# Fitting an antibody to a charged, strand-rich surface of a PC4-domain protein

Exposed strands crowded with lysine and arginine pose a mixed chemical problem: a binder must accommodate long, charged side chains while satisfying backbone groups and covering the hydrophobic patches between them. Here that surface belongs to an alphaproteobacterial protein containing a transcriptional coactivator p15 (PC4) C-terminal domain, and the binder is an antibody Fv. Every structure and effect described is computed, and none rests on a binding measurement.

Target sequence: MSNSDTDTIVATIPKNATEELRVTLTSYNGHPLVDLRLFTEYRSTGEIGPTRKGLTVSVALLPQIIAGLQDAEAEARQRGLL

Starting design: VH: EVQLVQSGAEVKKPGESLKISCKGSGYTFTDSYIGWVRQMPGKGLEWMGIIDPEFGIIRYSPSFQGQVTISADKSITTAYLQWSSLKASDTAMYYCARIKKGWSTEEADLWGQGTLVTVSS VL: DIVMTQTPLSSPVTLGQPASISCRSSQSVSDSDGDKDFSWLQQRPGQPPRLLIYEASTRASGVPDRFSGSGAGTDFTLKISRVEAEDVGVYYCMQDYFRPDTFGGGTKVEIK

The predicted pose of the binder on its target:
Amino acid sequence: MSNSDTDTIVATIPKNATEELRVTLTSYNGHPLVDLRLFTEYRSTGEIGPTRKGLTVSVALLPQIIAGLQDAEAEARQRGLL
Amino acid sequence: EVQLVQSGAEVKKPGESLKISCKGSGYTFTDSYIGWVRQMPGKGLEWMGIIDPEFGIIRYSPSFQGQVTISADKSITTAYLQWSSLKASDTAMYYCARIKKGWSTEEADLWGQGTLVTVSS
Amino acid sequence: DIVMTQTPLSSPVTLGQPASISCRSSQSVSDSDGDKDFSWLQQRPGQPPRLLIYEASTRASGVPDRFSGSGAGTDFTLKISRVEAEDVGVYYCMQDYFRPDTFGGGTKVEIK
């Protein structure tokens, strides 16, 4: 079981009626981490819970990830996809 | 050669501690998770938990939370499973498996040979 | 936890004949993009598990084409077109969409 009571959900991005992407700031053994993960409804409990689809990285990598995502957005706009 | 090599079989008494190992070689250890699987005698497989060896992040299956400790030392490409106080019910075969990291696909494509742990008085 | 139910529990087959194993999940293990987060594993006697099929139907490297997987949603099938002596063992289904990952109870394939 993860340490979810200490996690901070900083963004929730709807993907469809049953799925959402969550960006969560968390830590493990004093290391600050960010998790990007697909969450879905668990029918047995009626609760939204995590799936295996996601990535956890050190907070220290955020500037590089943000820069990469900004480059991807720029490329998508250049191609007319946005 | 890409492989996971586990430490040898253990015969222990209830109440003793134990730490078993799983050494990865032939691939970049921190590019994958390591998962631990228990197989009780004559029974099926059950996931115990997984570790991201890059950061030491552990996700235990609920029935194993607080029952074992999973850890890794990426400098020697080794994952560990440990008990502070063994019970007879811990008698089982224990496997480690490599689980690929990825958004769209994670599969356990490489398995260790197993470590038999026997706990008897 | 997501329950994976395998049938049959035991499948004695005549050498050279087909075998078919079913697995049902308690909730759909396909994501909204249609990825099927479902695998089949083989465990030969005295050996560790081995990945056979991933994404429901894709054979892992080195797996003979007599093994095939199919299915979607909650219902999945593994077929062995002609059982050989080395196919004896226990076959497990597994889902890896929901946390924690869970296995089926296993199906023992044996030569009668």

Numbering is sequential along each chain. Binder residues are marked heavy or light, and unmarked residues are the target's. Each step modifies the running best and is compared with it.

## 1. Heavy G56->K / light S32->R / light R99->G

Light S32 hydrogen-bonds to K15, N16 and E19, while the backbones of heavy G56 and light R99 bond to Y28 and Y42, respectively. The replacements are expected to reduce affinity and are dropped. No reliable pose emerges, so contacts cannot explain why.

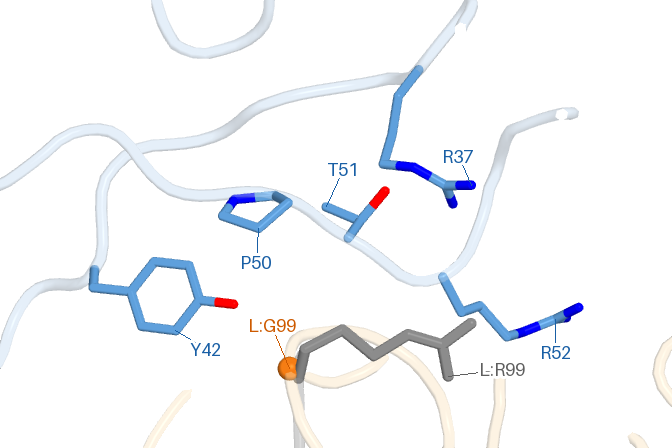
Light R99->G is laid onto the starting pose near R37, Y42 and R52, with the old side chain gray, the new residue orange and target residues blue. Dashes in these pictures mark polar contacts in a single prediction; only those that persist from model to model count as bonds in the text.

## 2. Heavy I99->L / heavy W103->F

In CDR-H3, heavy W103 rests against L36, K53 and G54, while heavy I99 has no stable target contact. This pair is expected to enhance affinity greatly and becomes the running best. Heavy F103 lies along K53, G54 and L55, and heavy E107 gains a salt bridge to R52. The smaller ring probably fits better, though heavy L99 may contribute indirectly.

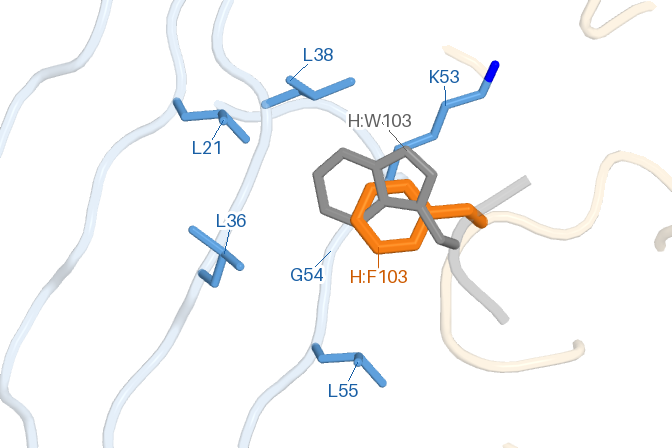
Heavy W103->F is shown among L36, K53, G54 and L55.

## 3. Heavy I58->L / heavy G102->V / light D33->N

Heavy I58 grazes Y28, heavy G102 pairs backbone to backbone with G54, and light D33 forms a salt bridge with K15. The step is predicted to be severely damaging and is discarded. Heavy V102 loses the backbone pairing, and light N33 holds K15 by only a hydrogen bond. Either loss could matter.

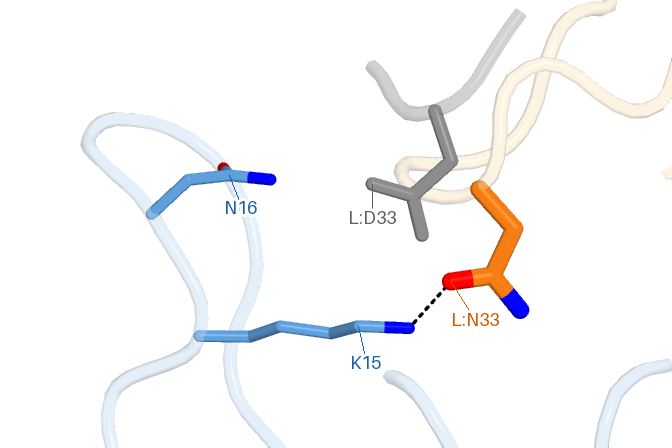
Light D33->N appears beside K15 and N16.

## 4. Light Y97->R / light R99->N

In CDR-L3, light Y97 touches T40 and T51 and hydrogen-bonds to E19 and the R52 backbone. Light R99 bonds to Y42 near the like-charged R37. Predicted to be tolerated without gain, the pair is not adopted. Light R97 keeps the backbone bond and forms a salt bridge with E19, while light N99 adds a bond to P50. These polar contacts may offset the lost ring packing.

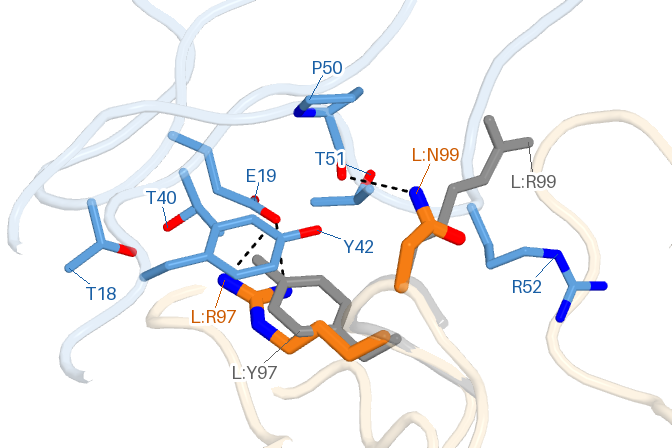
Light Y97->R / light R99->N are shown with E19, Y42, P50 and R52.

## 5. Heavy S32->Y / heavy E107->M / light F38->L

Only heavy E107 steadily engages the target, through packing and a salt bridge with R52. The combination is predicted to be advantageous and is carried forward. None of the new residues makes a lasting target contact, although heavy E106 now leans on R52. The contacts leave the gain unexplained.

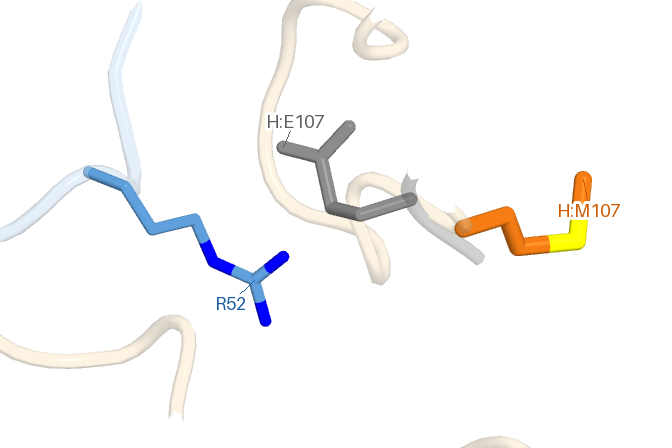
Heavy E107->M is drawn with R52.

## 6. Heavy G56->L / heavy S104->Y

Heavy G56 brushes N29, and the heavy S104 backbone bonds to R52. Expected affinity is essentially unchanged, so the running best stands. Both contacts persist, probably because neither depends much on the side chain.

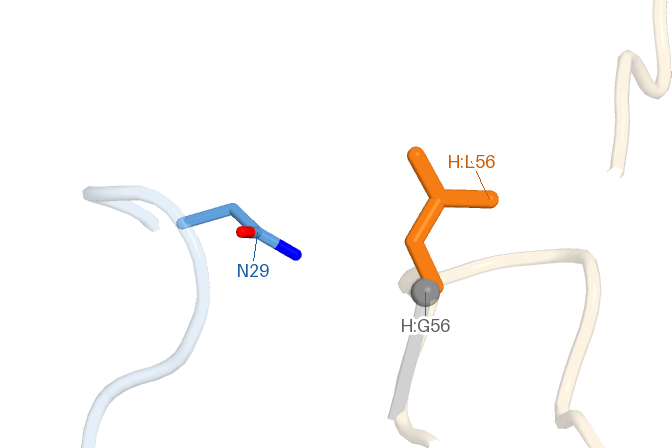
Heavy G56->L appears near N29.

## 7. Heavy F103->Y / heavy T105->A / light S32->I

Heavy F103 covers L36, K53 and G54, heavy T105 skims R52, and light S32 hydrogen-bonds to N16. A large predicted reduction in affinity rules this set out. Heavy Y103 shifts toward L38, heavy G102 loses its G54 bond, and light I32 merely touches N16. The added hydroxyl may displace the ring, but its effect is not isolated.

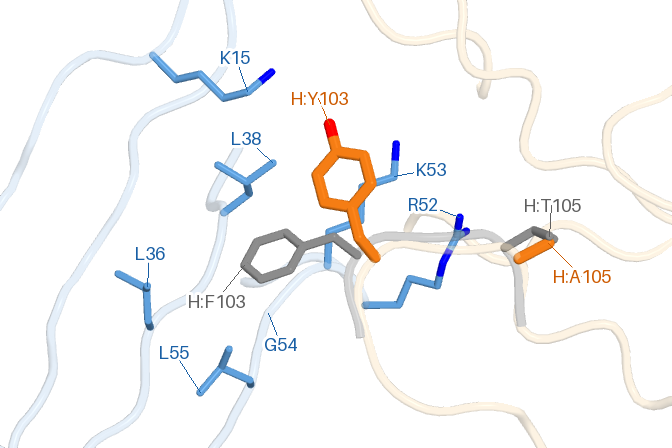
Heavy F103->Y / heavy T105->A are shown with L36, L38, R52 and K53.

## 8. Light Q27->Y / light R99->E

Light Q27 hydrogen-bonds to the E41 and R43 backbones, while light R99 bonds to Y42 and lies against R52. The pair is predicted to be strongly damaging and is left behind. Light Y27 only packs against R43, and R52 loses several partners, including light D37. Losing the glutamine amide and rearranging the contacts around R52 are both plausible costs.

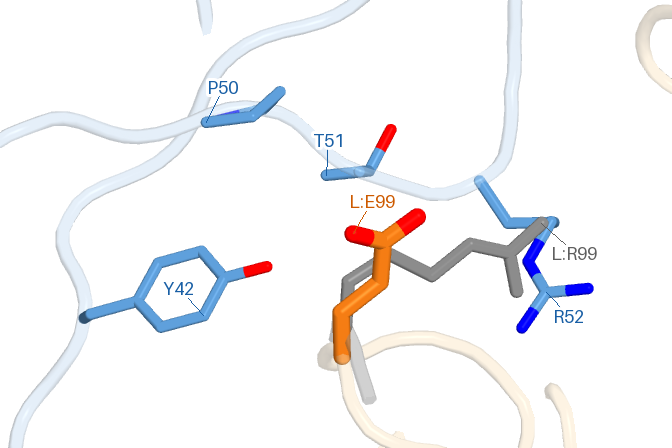
Light R99->E appears with Y42, P50 and R52.

## 9. Heavy F103->W / heavy S104->T

Heavy F103 contacts L36, K53 and G54, beside the backbone bond from heavy S104 to R52. These replacements are expected to reduce affinity and are not kept. Like tyrosine, tryptophan trades L36 for L38, and heavy G102 again loses its G54 bond. This suggests limited room for anything larger than phenylalanine.

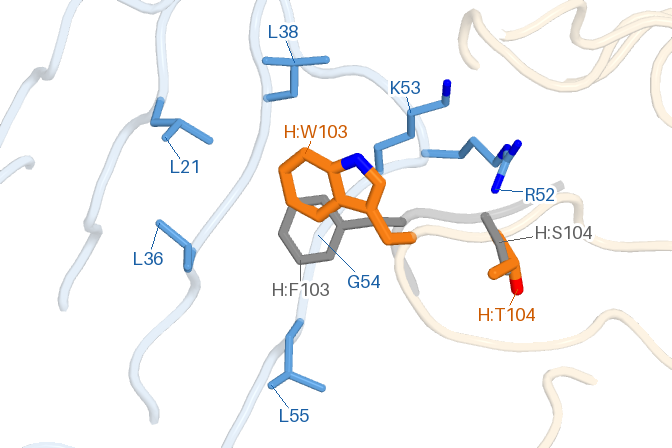
Heavy F103->W / heavy S104->T are drawn among L36, L38, R52 and G54.

## 10. Heavy E106->R / light Y97->L

Heavy E106 rests on R52, while the light Y97 side chain bonds to E19 and touches T40, T51 and K53. Predicted affinity falls sharply, and the running best stays. Heavy R106 has no stable contact, and light L97 loses E19 and T40. Unlike arginine in step 4, leucine offers E19 no polar partner, which may explain part of the fall.

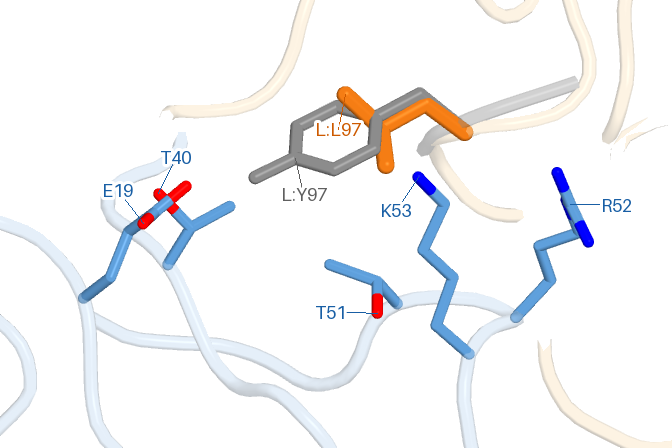
Light Y97->L is shown with E19, T40, T51 and K53.

## 11. Heavy Y33->R / heavy G56->P

Heavy Y33 and heavy G56 make only glancing contact with R37 and N29, respectively. The step is predicted to be damaging and is set aside. Heavy R33 has no steady partner, and heavy P56 grazes Y28. The contacts explain little, though proline could strain CDR-H2.

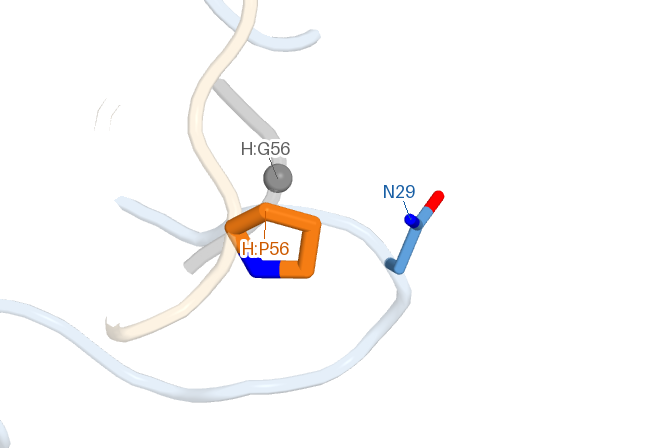
Heavy G56->P appears beside N29.

## 12. Heavy G102->D / heavy T105->V

Heavy G102 pairs with the G54 backbone, and heavy T105 lightly touches R52. Expected to reduce affinity greatly, these replacements are rejected. The heavy D102 backbone bonds to R52 instead, while heavy V105 remains peripheral. A side chain in place of glycine seems to obstruct close approach to G54.

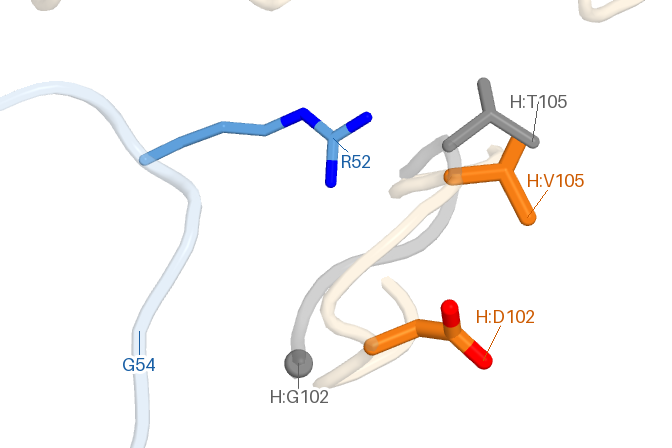
Heavy G102->D / heavy T105->V are shown with R52 and G54.

## 13. Heavy I57->F / heavy G102->V / light Y97->W

Heavy I57 sits against Y28, heavy G102 bonds to G54, and light Y97 links E19 to the strand region around T51. The prediction is severe damage, so the running best is retained. The variant cannot be placed with confidence. Three enlarged residues might crowd the interface, but no contacts are available to confirm this.

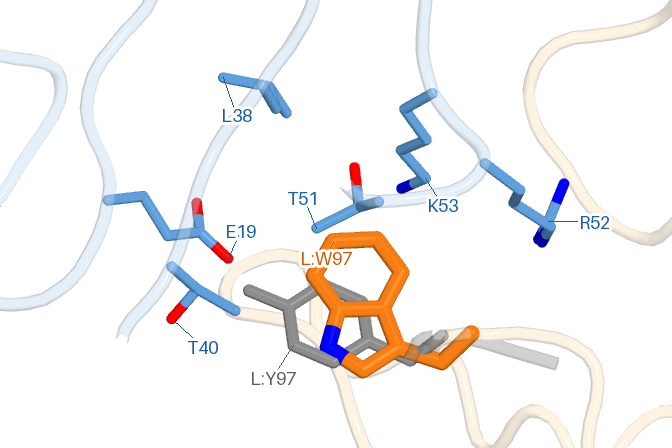
Light Y97->W is drawn near E19, T40, T51 and K53.

## 14. Light D31->T / light F98->L

Light D31 forms a salt bridge with K53 close to the like-charged E19, and light F98 covers T40 and Y42. This pair is expected to reduce affinity and is dropped. Light L98 keeps both contacts and adds T51, but light T31 gives up the salt bridge and heavy G102 loses its G54 bond. The polar losses may outweigh any relief from repulsion.

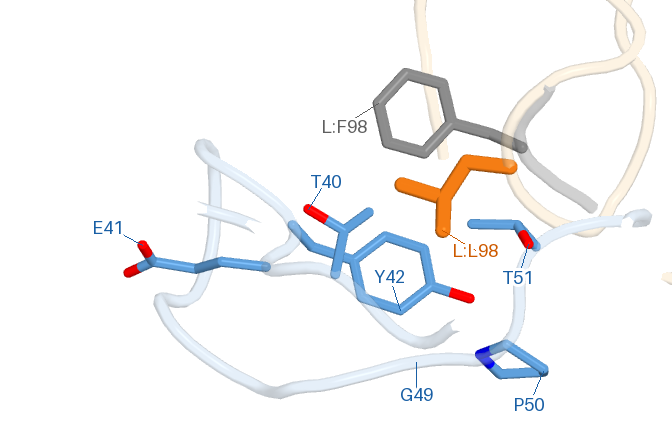
Light F98->L appears with T40, Y42 and T51.

## 15. Heavy G102->L / light D35->G

Heavy G102 bonds to G54, and light D35 pairs its charge with K53. Replacing both is predicted to be highly damaging, and neither change is kept. Both interactions vanish, with the heavy L102 backbone turning to R52 as aspartate's did. Crowding is again plausible, compounded by the missing salt bridge.

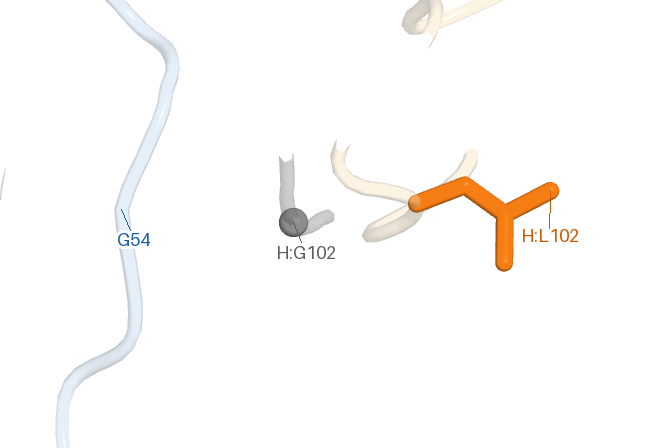
Heavy G102->L is shown beside G54.

## 16. Heavy E106->G / heavy M107->G

In CDR-H3, heavy E106 leans on R52, while heavy M107 has no lasting target contact. The step is expected to enhance affinity and gives a new running best. Neither glycine engages the target, but heavy F103 reaches L21 and the heavy K100 backbone bonds to R52, which loses other partners. Added flexibility may let the loop settle more closely.

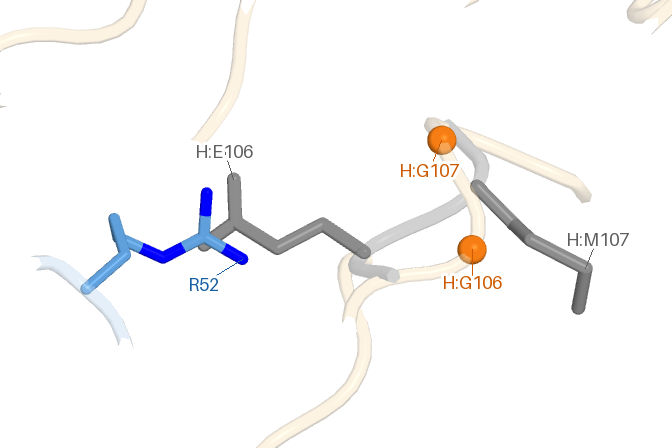
Heavy E106->G / heavy M107->G are drawn with R52.

## 17. Heavy F55->P / heavy I58->Y / light F98->L

In CDR-H2, heavy F55 covers L33, T56 and V57 and bonds through its backbone to N29. Heavy I58 skims M1 and N3, and light F98 touches T40 and Y42. A steep drop in predicted affinity excludes this set. Heavy P55 retains only L33, while heavy Y58 engages N3 and light L98 keeps its partners. Lost aromatic coverage in CDR-H2 is a likely contributor.

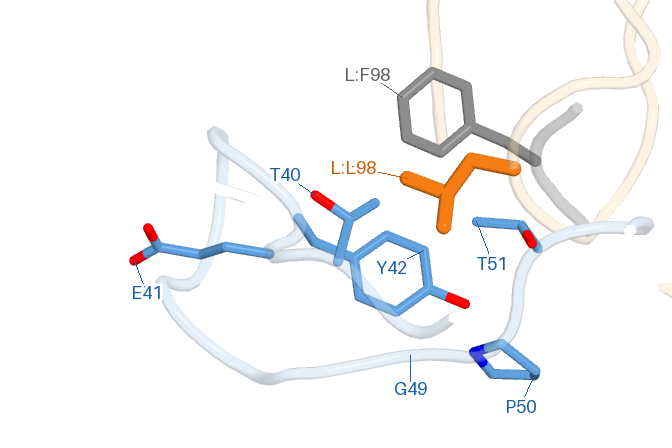
Light F98->L is shown near T40 and Y42.

## 18. Heavy F55->V / light Q27->W

Heavy F55 spans L33, T56 and V57, and light Q27 bonds to the E41 and R43 backbones. The pair is predicted to be very damaging and is not adopted. No dependable pose results, though the outcome echoes steps 8 and 17, which each replace one of these residues.

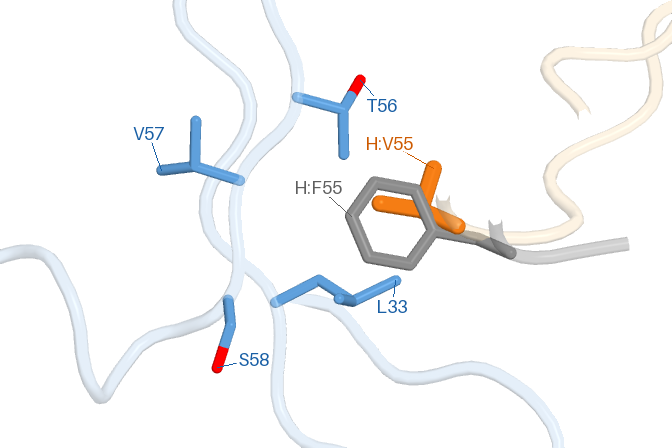
Heavy F55->V appears with L33, T56 and V57.

## What the predictions favor

The best design overall comes from step 16 and is expected to have much higher affinity than the start. It carries heavy S32->Y / heavy I99->L / heavy W103->F / heavy E106->G / heavy E107->G / light F38->L.

Final design: VH: EVQLVQSGAEVKKPGESLKISCKGSGYTFTDYYIGWVRQMPGKGLEWMGIIDPEFGIIRYSPSFQGQVTISADKSITTAYLQWSSLKASDTAMYYCARLKKGFSTGGADLWGQGTLVTVSS VL: DIVMTQTPLSSPVTLGQPASISCRSSQSVSDSDGDKDLSWLQQRPGQPPRLLIYEASTRASGVPDRFSGSGAGTDFTLKISRVEAEDVGVYYCMQDYFRPDTFGGGTKVEIK

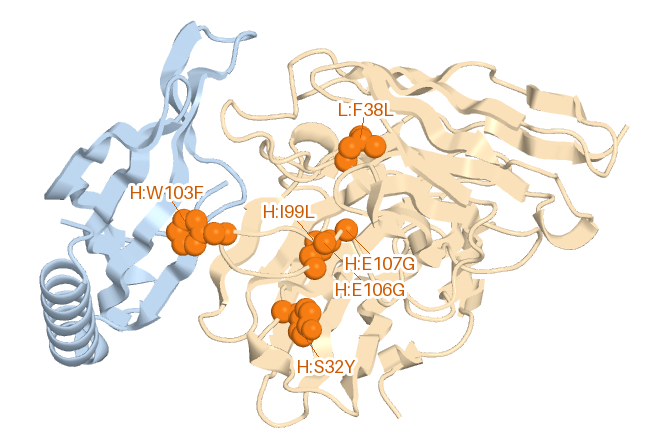
The final complex shows the target in pale blue and the binder in pale orange, with side chains that differ from the start as orange spheres.

Because every step combines replacements, single-position preferences are inferences. On the heavy chain, the predictions favor glycine at 102 for backbone pairing with G54, and phenylalanine at 103 against L21, L36, L38 and L55. They also favor glycines at heavy 106 and 107, and an aromatic ring at heavy 55 over L33, T56 and V57.

On the light chain, they favor an amide at 27 for the E41 and R43 backbones, and aspartates in CDR-L1 facing K15 and K53. Light 97 appears to need a polar partner for E19, either tyrosine or, alongside light N99, arginine. Light F98 supplies hydrophobic cover for T40 and Y42.

The predictions argue against any side chain at heavy 102, larger rings at heavy 103, small residues at heavy 55 and aromatics at light 27. Not every salt bridge needs preserving, since two advantageous steps each give one up at R52. Close backbone pairing and well-sized rings appear to be the better guide.